An arginine on a helix of the target, a NIPSNAP domain-containing protein from an unclassified Streptomyces, lies against the light-chain loops of an antibody Fv. Its side chain offers a binder both a positive charge to pair with and a long hydrocarbon stem to lean on. All structures and binding effects described here are computed, and none has been measured.

The target sequence is: MITCHLRYEIDPRQVSAFEEYVTGWIPIVNRLGGTHHGCFLPSEGANDIAYALFSFPSLAAYESYREAIRRDAEARGLWQLSEQTGCIRRFDRTFLRPVTGVTGARATA

The starting Fv, numbered sequentially along each chain, is: VH: EVQLQQSGAELARPGASVKLSCKASGYTFTDYTIQWVKQRPGQGLEWIGAIVPEYGVARYIQNFKGKATLTADKSSSTAYMQLSSLASEDSAVYYCARLENTGRHYRLAYWGQGTSVTVSS VL: DIVMTQSPASLSMAIGEKVTIRCITSTDIENGLNWYQQKPGEPPKLLISEGSKLEPGVPSRFSSSGYGTDFVFTIENMLSEDVADYYCLQTYVVPFTFGGGTKLEIK

Predicted structure:
């Protein structure tokens, strides 16, 4: 299991376009083998920082996902939206190992 | 068998709203995106937009933003399109269609029978 | 949005003749083109997907070729049952867009 953490620096005048962009990825990630954990827009504090999180079973599954989105008409539409509006100024993609086995179940001695 | 059953013909006055339905059967409704297409009398086909029923996420062509609102009811396996502020140019047949992702490409093979909307002047 | 230029807008052909309809796209869509037949009072029927893939049950006299921006739809040996409107549709990028259509009639 690998988790992709996306930190976006967005144009605060284009938050609506960014919201359309980032929510559009939810169905795409989920149908192409991932699990989308949510999108987070600016609220209090900085007005131009947003986040998204999603996971894949492995790096190989993520690589297959990357190949699939290059051919995906919905993904292409979202990239076009981003380019036309300039809603994303910069982003950082970080791959993390999720902590597993912590399920909210009580520990037993 | 995959079927998309659309609601009956609508007669509306200018400025009114109508809500069209597209009831799906023969497959798992939440597994596929529903597309909507407009065809004015004697004219060609125009793609309006699509809804992903599982998430309620919709996309529209620019000309229909503010005109059309797409929703889906998972419990009844029904997609809806509401058309607002009706004008004579909204008089058309409206189709729903199921989008299939073949892994590499998209196809629209299953279509509803169409719903005729007439806006009286 | 991708502009689809379909030609001709109308075409009259004799039975047995070859029908040629062209669809030109404003940008490269690879093989993301589809062809539909529509008869009066009916929804569109998918004939060809993925640029050239014939749908099940569609007669082999229908074909399509092309890649990128220039696509050609062909009916060999036109029959009276082929009288219909024909449309190309790109499914390469959302929003999807149709060509303007071609009305096919018997001469």
């Amino acid at each position: 299991m690998i988790t992709c953490h996306l930190r976006y620096e967005i144009d605060p005048r284009q938050v609506s376009a960014f919201e359309e962009y980032v929510t559009g990825w939810i169905p795409i990630v989920n149908r192409l083998g991932g699990t989308h954990h949510g999108c987070f827009l600016p609220s209090e504090g900085a007005n131009d920082i947003a986040y998204a999180l999603f996971s894949f079973p492995s790096l190989a599954a993520y690589e297959s996902y990357r190949e699939a989105i290059r051919r995906d008409a919905e993904a292409r539409g979202l990239w076009q939206l981003s380019e036309q509006t300039g809603c994303i100024r910069r982003f950082d993609r970080t791959f993390l190992r999720p902590v597993t086995g912590v399920t909210g179940a009580r520990a037993t001695a | 068998e995959v079927q998309l059953q659309q609601s009956g013909a609508e007669l509306a006055r200018p400025g009114a709203s109508v809500k069209l339905s597209c009831k799906a059967s023969g497959y798992t409704f939440t597994d596929y995106t529903i597309q909507w297409v407009k065809q004015r009398p004697g004219q060609g086909l125009e793609w309006i937009g699509a809804i992903v029923p599982e998430y309620g996420v919709a996309r529209y062509i620019q000309n229909f933003k503010g005109k059309a609102t797409l929703t889906a009811d998972k419990s009844s396996s029904t997609a809806y399109m509401q058309l607002s502020s009706l004008a004579s140019e909204d008089s058309a047949v409206y189709y729903c269609a199921r989008l299939e992702n073949t892994g590499r490409h998209y196809r629209l093979a299953y279509w509803g029978q169409g719903t005729s909307v007439t806006v009286s002047s | 949005d991708i502009v689809m230029t379909q030609s001709p807008a109308s075409l009259s052909m004799a039975i047995g003749e070859k029908v040629t309809i062209r669809c030109i796209t404003s940008t490269d869509i690879e093989n993301g083109l589809n062809w539909y037949q529509q008869k009066p009072g009916e929804p569109p029927k998918l004939l060809i997907s993925e640029g050239s893939k014939l749908e099940p049950g569609v007669p082999s006299r229908f074909s399509s070729s092309g890649y990128g921006t220039d696509f050609v739809f062909t009916i060999e040996n036109m029959l009276s049952e082929d009288v219909a409107d024909y449309y190309c549709l790109q499914t390469y990028v959302v929003p999807f867009t149709f060509g303007g259509g071609t009305k096919l009639e018997i001469k």

That arginine is Arg76. In the starting model it forms a salt bridge with light Glu30, hydrogen-bonds to the backbone of light Tyr92, and rests against Tyr92 and Val93. Light Val94 makes a main-chain hydrogen bond with target Ala73. In the heavy chain, Val52, Tyr55 and Val57 of CDR-H2 gather around target Pro27, while Arg59 and the framework residue Lys65 pair with target Glu20. From CDR-H3, Arg104 lies against target Arg71, and Tyr106 touches target Asp72 and Ala73. Each mutant is made from, and compared with, the best design so far, called the reference.

The mutant bearing heavy Y55F is predicted to perform far worse than the reference. Tyr55 packs against target Ile26, Pro27 and Asn30 and hydrogen-bonds to Asn30. With phenylalanine, the complex can no longer be modelled with confidence. The swap removes only the hydroxyl, which suggests that the ring needs this polar anchor.

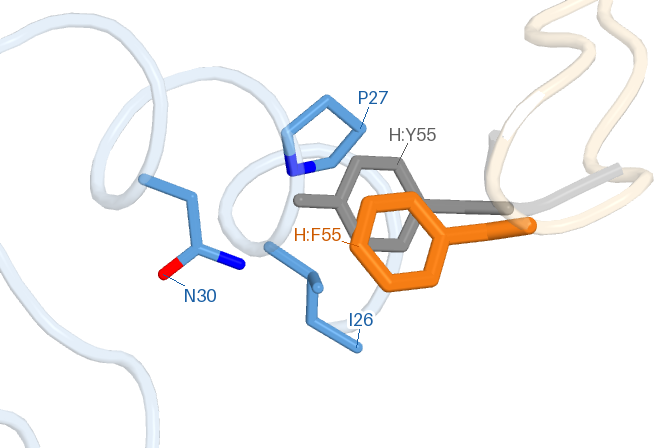
Heavy Y55F laid onto the reference pose beside target Ile26, Pro27 and Asn30, with the old side chain gray, the new one orange and the target's residues blue. Only one of the repeated predictions is pictured each time, with dashes for its possible hydrogen bonds; the description keeps to bonds found in a majority of the models.

For light Y92D, the computed verdict is a loss. In CDR-L3, Tyr92 lies against target Arg76 and holds it through a backbone hydrogen bond. Aspartate replaces both contacts with a salt bridge to the same arginine. An exposed ion pair must compete with water, and here it apparently cannot repay what the tyrosine supplies.

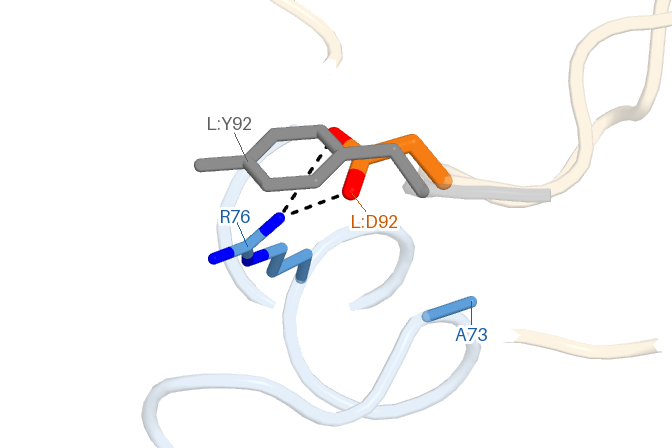
Light Y92D with target Ala73 and Arg76.

The predicted outcome of light V93F is a large loss of affinity. Val93 sits against target Arg76, whereas the phenylalanine mutant finds no reliable binding mode. Both side chains are nonpolar, so the likely difficulty is fitting a ring where a compact, branched group lies against the helix.

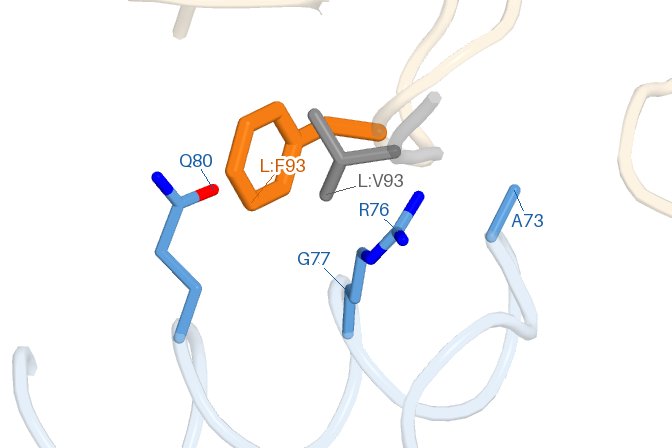
Light V93F with target Ala73, Arg76, Gly77 and Gln80.

Applied to the reference, heavy L108F + light G32D is expected to favor binding. Heavy position 108, in CDR-H3, has no lasting contact with the target as either leucine or phenylalanine. Light Gly32, in CDR-L1, has none either, but aspartate there forms a salt bridge with target Arg76. Elsewhere, heavy Arg59 gains packing against target Glu20, and heavy Tyr106 loses its packing against Asp72. The new bridge is an attractive explanation, since it costs no existing side chain, but neither swap is tested alone and the credit cannot be divided. Both carry forward into the new reference.

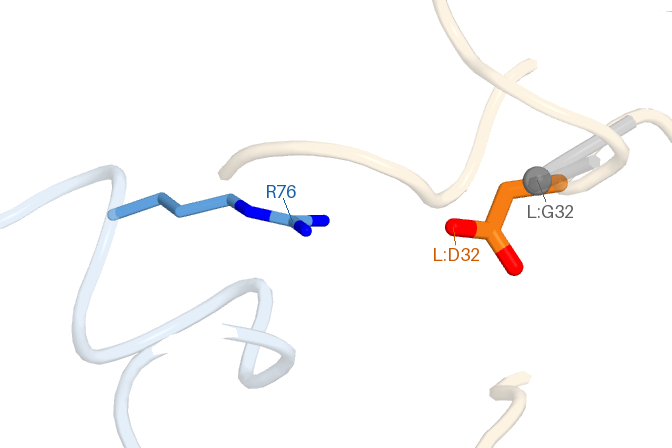
Light G32D with target Arg76.

Under light F96M, the modelled affinity hardly moves. Phe96 of CDR-L3 rests on target Ala73, which methionine only grazes. This contact seems to contribute little, or else a flexible nonpolar chain is an adequate substitute. The reference keeps phenylalanine.

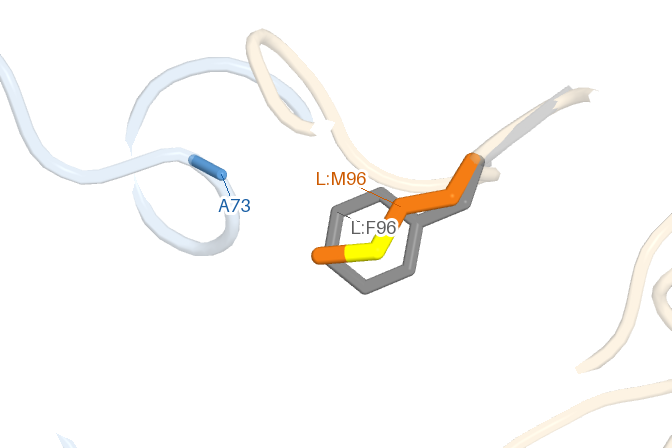
Light F96M with target Ala73.

With light Y92D, now in the presence of light Asp32, the predicted association deteriorates sharply. Aspartate again trades the tyrosine's packing and backbone hydrogen bond for a salt bridge with target Arg76. This time light Glu30 and Asp32 both lose their bridges to that arginine, and Glu30 pairs with target Arg71 instead. The clustered carboxylates probably compete for one partner and repel each other, compounding the loss of the ring.

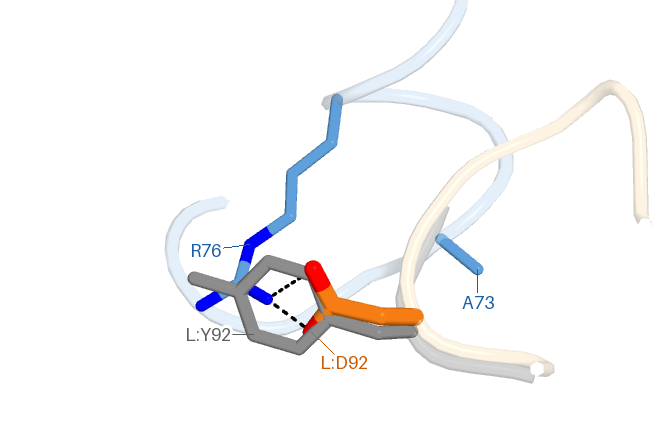
Light Y92D, in the Asp32 background, with target Ala73 and Arg76.

The mutant bearing heavy Y55K + L99N falls far short of the reference in predicted binding. The swaps remove the tyrosine that covers target Ile26, Pro27 and Asn30, along with a CDR-H3 leucine that only brushes Glu74. No dependable complex emerges. Lysine offers no flat face for the proline, which fits the earlier sensitivity of position 55, although Asn99 may share the blame.

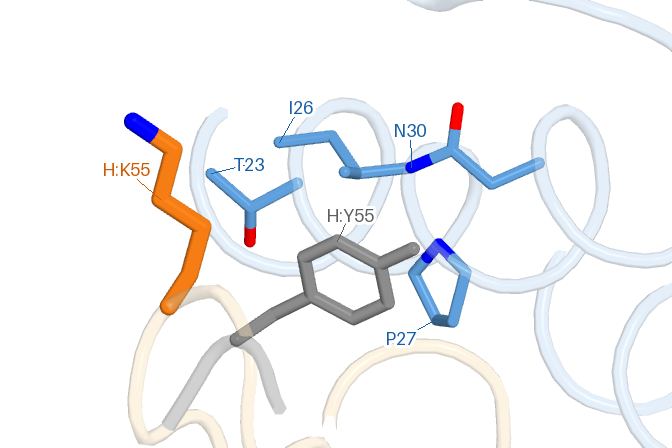
Heavy Y55K with target Thr23, Ile26, Pro27 and Asn30.

For heavy R104S + Y106R, the computed verdict is a large loss. In the reference, Arg104 packs against target Arg71 despite their like charges. Tyr106 by now hydrogen-bonds to target Arg31 and Asp72 and lies over Ala73 and Glu74. The mutant cannot be placed on the target with confidence. Serine should relieve the repulsion, but it gives up the packing, and Arg106 would bring a positive charge toward Arg31. Either swap, or both, could be responsible.

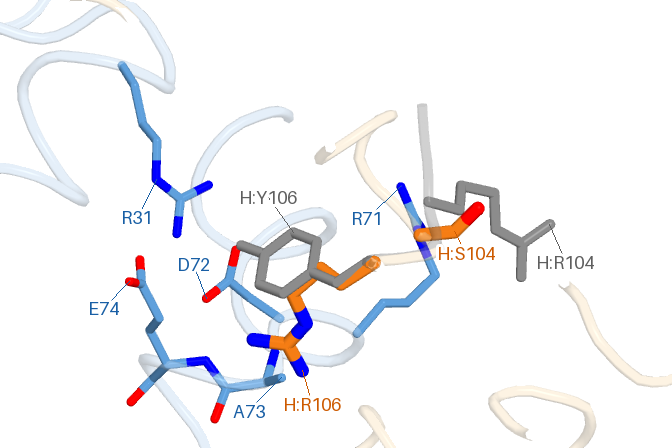
Heavy R104S + Y106R laid onto the reference pose, with target Arg31, Arg71, Asp72, Ala73 and Glu74.

The predicted outcome of heavy R59N is a steep drop in affinity. Arg59 bridges to target Glu20 and packs against both Glu20 and Leu78. Asparagine, shorter and neutral, keeps no stable contact with the target. The position appears to need reach and positive charge, though this swap cannot say which matters more.

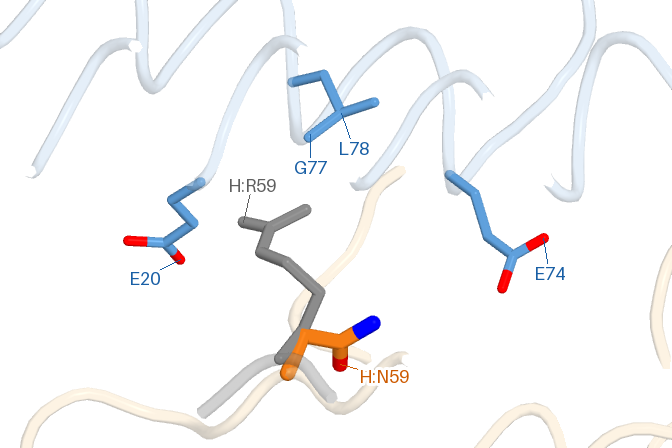
Heavy R59N with target Glu20, Glu74, Gly77 and Leu78.

Applied to the reference, heavy N101I is expected to strengthen binding. Asn101 of CDR-H3 only skims target Arg31, whereas isoleucine packs against it, plausibly using the nonpolar part of the arginine. Heavy Tyr106 also regains its packing against Asp72. Heavy Arg104 comes close to the like charge of target Arg76, evidently at a tolerable cost. This mutant becomes the reference.

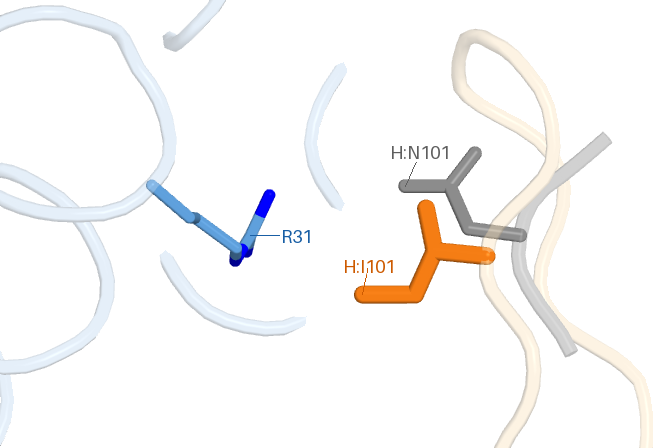
Heavy N101I with target Arg31.

Under heavy I101Y, the modelled affinity moves downward. Tyrosine makes only glancing contact with target Arg31 and Leu32, where isoleucine fits against Arg31. Heavy Tyr106 loses its packing against Glu74, and heavy Arg104 draws away from Arg76. Taken together, asparagine, isoleucine and tyrosine suggest that a close nonpolar fit counts for more here than size.

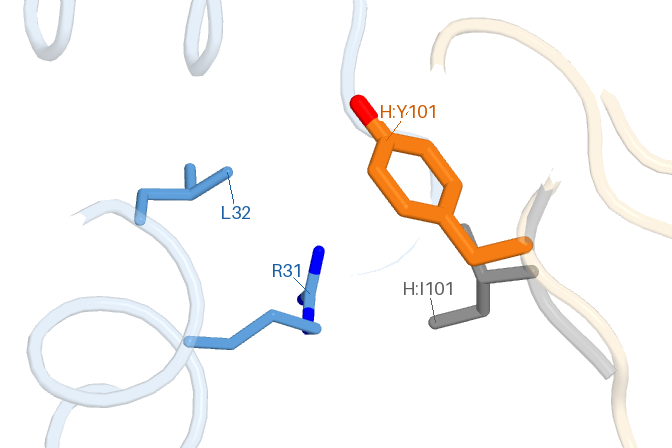
Heavy I101Y with target Arg31 and Leu32.

With heavy R59Y + Y106L, the predicted association becomes much weaker. Arg59 ties the reference to target Glu20 and Leu78, and Tyr106 ties it to Arg31 and the stretch from Asp72 to Glu74. The mutant yields no trustworthy arrangement. Tyrosine lacks the charge for the salt bridge and leucine has no side-chain group for hydrogen bonding, so both swaps are plausible causes.

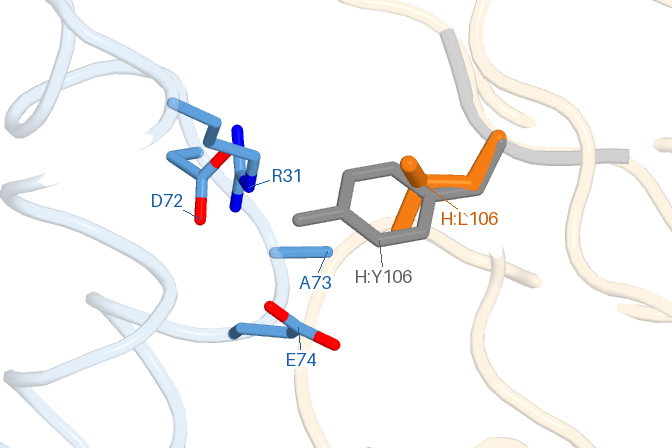
Heavy Y106L laid onto the reference pose, with target Arg31, Asp72, Ala73 and Glu74.

The mutant bearing heavy Y106V is predicted to lag far behind the reference. The hydrogen bonds to target Arg31 and Asp72 disappear, as does the packing from Asp72 to Glu74, and valine finds no lasting contact in their place. Heavy Arg104 also leaves the vicinity of Arg76. This single swap shows that Tyr106 matters in its own right, probably because its long ring and polar tip connect two segments of the target.

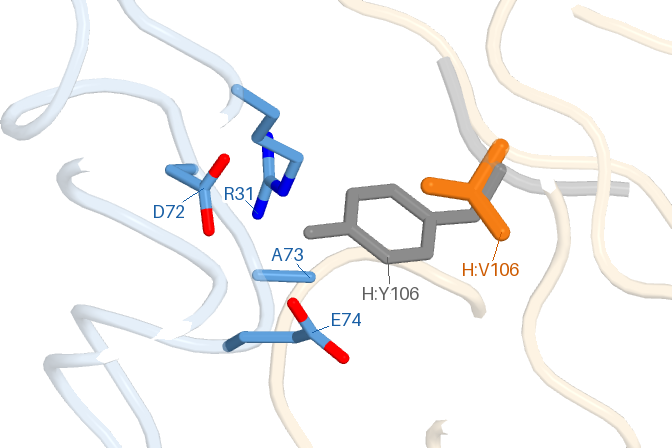
Heavy Y106V with target Arg31, Asp72, Ala73 and Glu74.

For heavy Y55L + R59Q, the computed verdict is a severe loss. Leucine cannot reproduce the hydrogen bond from Tyr55 to target Asn30, and glutamine cannot reproduce the salt bridge from Arg59 to Glu20. The model settles on no convincing complex. The effects cannot be separated, but the result agrees with the single swaps at both positions.

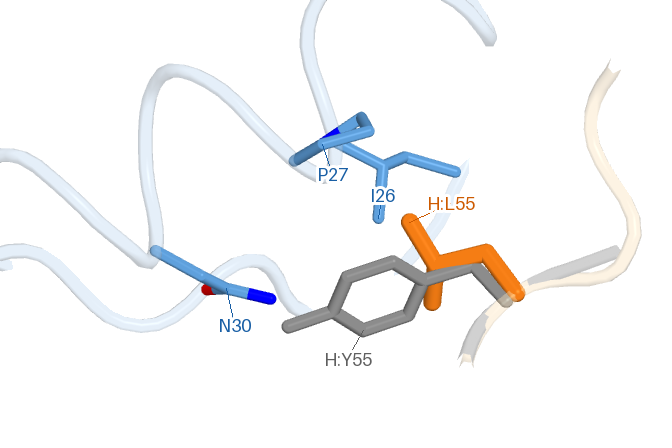
Heavy Y55L laid onto the reference pose, with target Ile26, Pro27 and Asn30.

The predicted outcome of heavy V52R is a loss of affinity. Arginine packs on target Pro27 just as valine does, heavy Tyr106 gains a hydrogen bond to Glu74, and heavy Arg104 moves away from Arg76. These contacts do not explain the decline. The cost of confining a long, charged side chain beside the proline is one possibility.

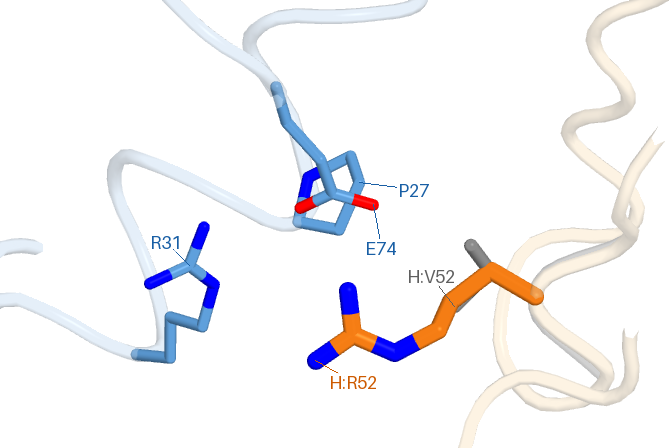
Heavy V52R with target Pro27, Arg31 and Glu74.

The best design overall carries heavy N101I + L108F and light G32D. It is predicted to bind far better than the starting Fv, and its interface is modelled with confidence.

Its sequence is: VH: EVQLQQSGAELARPGASVKLSCKASGYTFTDYTIQWVKQRPGQGLEWIGAIVPEYGVARYIQNFKGKATLTADKSSSTAYMQLSSLASEDSAVYYCARLEITGRHYRFAYWGQGTSVTVSS VL: DIVMTQSPASLSMAIGEKVTIRCITSTDIENDLNWYQQKPGEPPKLLISEGSKLEPGVPSRFSSSGYGTDFVFTIENMLSEDVADYYCLQTYVVPFTFGGGTKLEIK

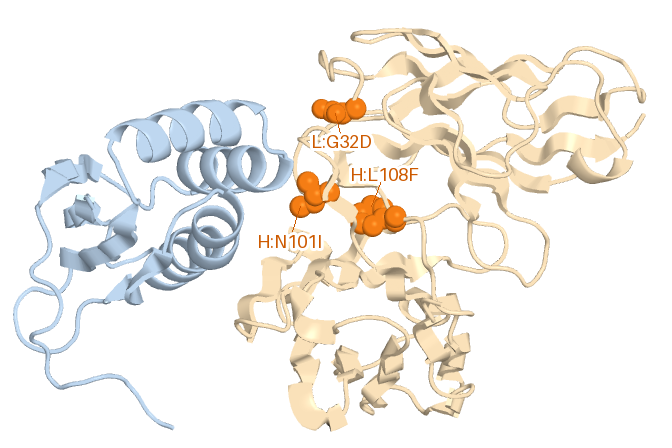
The whole final complex, with the target pale blue, the binder pale orange and the side chains that differ from the start shown as orange spheres.

The predictions favor a binder that keeps tyrosine at heavy 55, for target Pro27 and Asn30, and at heavy 106, for target Arg31 and Asp72 to Glu74. They also favor arginine at heavy 59, reaching target Glu20 and Leu78. Compact nonpolar side chains suit the positions alongside: valine at heavy 52 against Pro27, isoleucine at heavy 101 against Arg31, and valine at light 93 against Arg76. Light 96 accepts phenylalanine or methionine.

Around target Arg76, the preferred arrangement combines the packing of light Tyr92 with the charges of light Glu30 and Asp32, bearing in mind that Asp32 is only tested together with heavy Phe108. The models argue against removing the hydroxyl at heavy 55, shortening heavy 59 or 106, placing rings at light 93 or heavy 101, putting arginine at heavy 52, and giving up light Tyr92 for another carboxylate.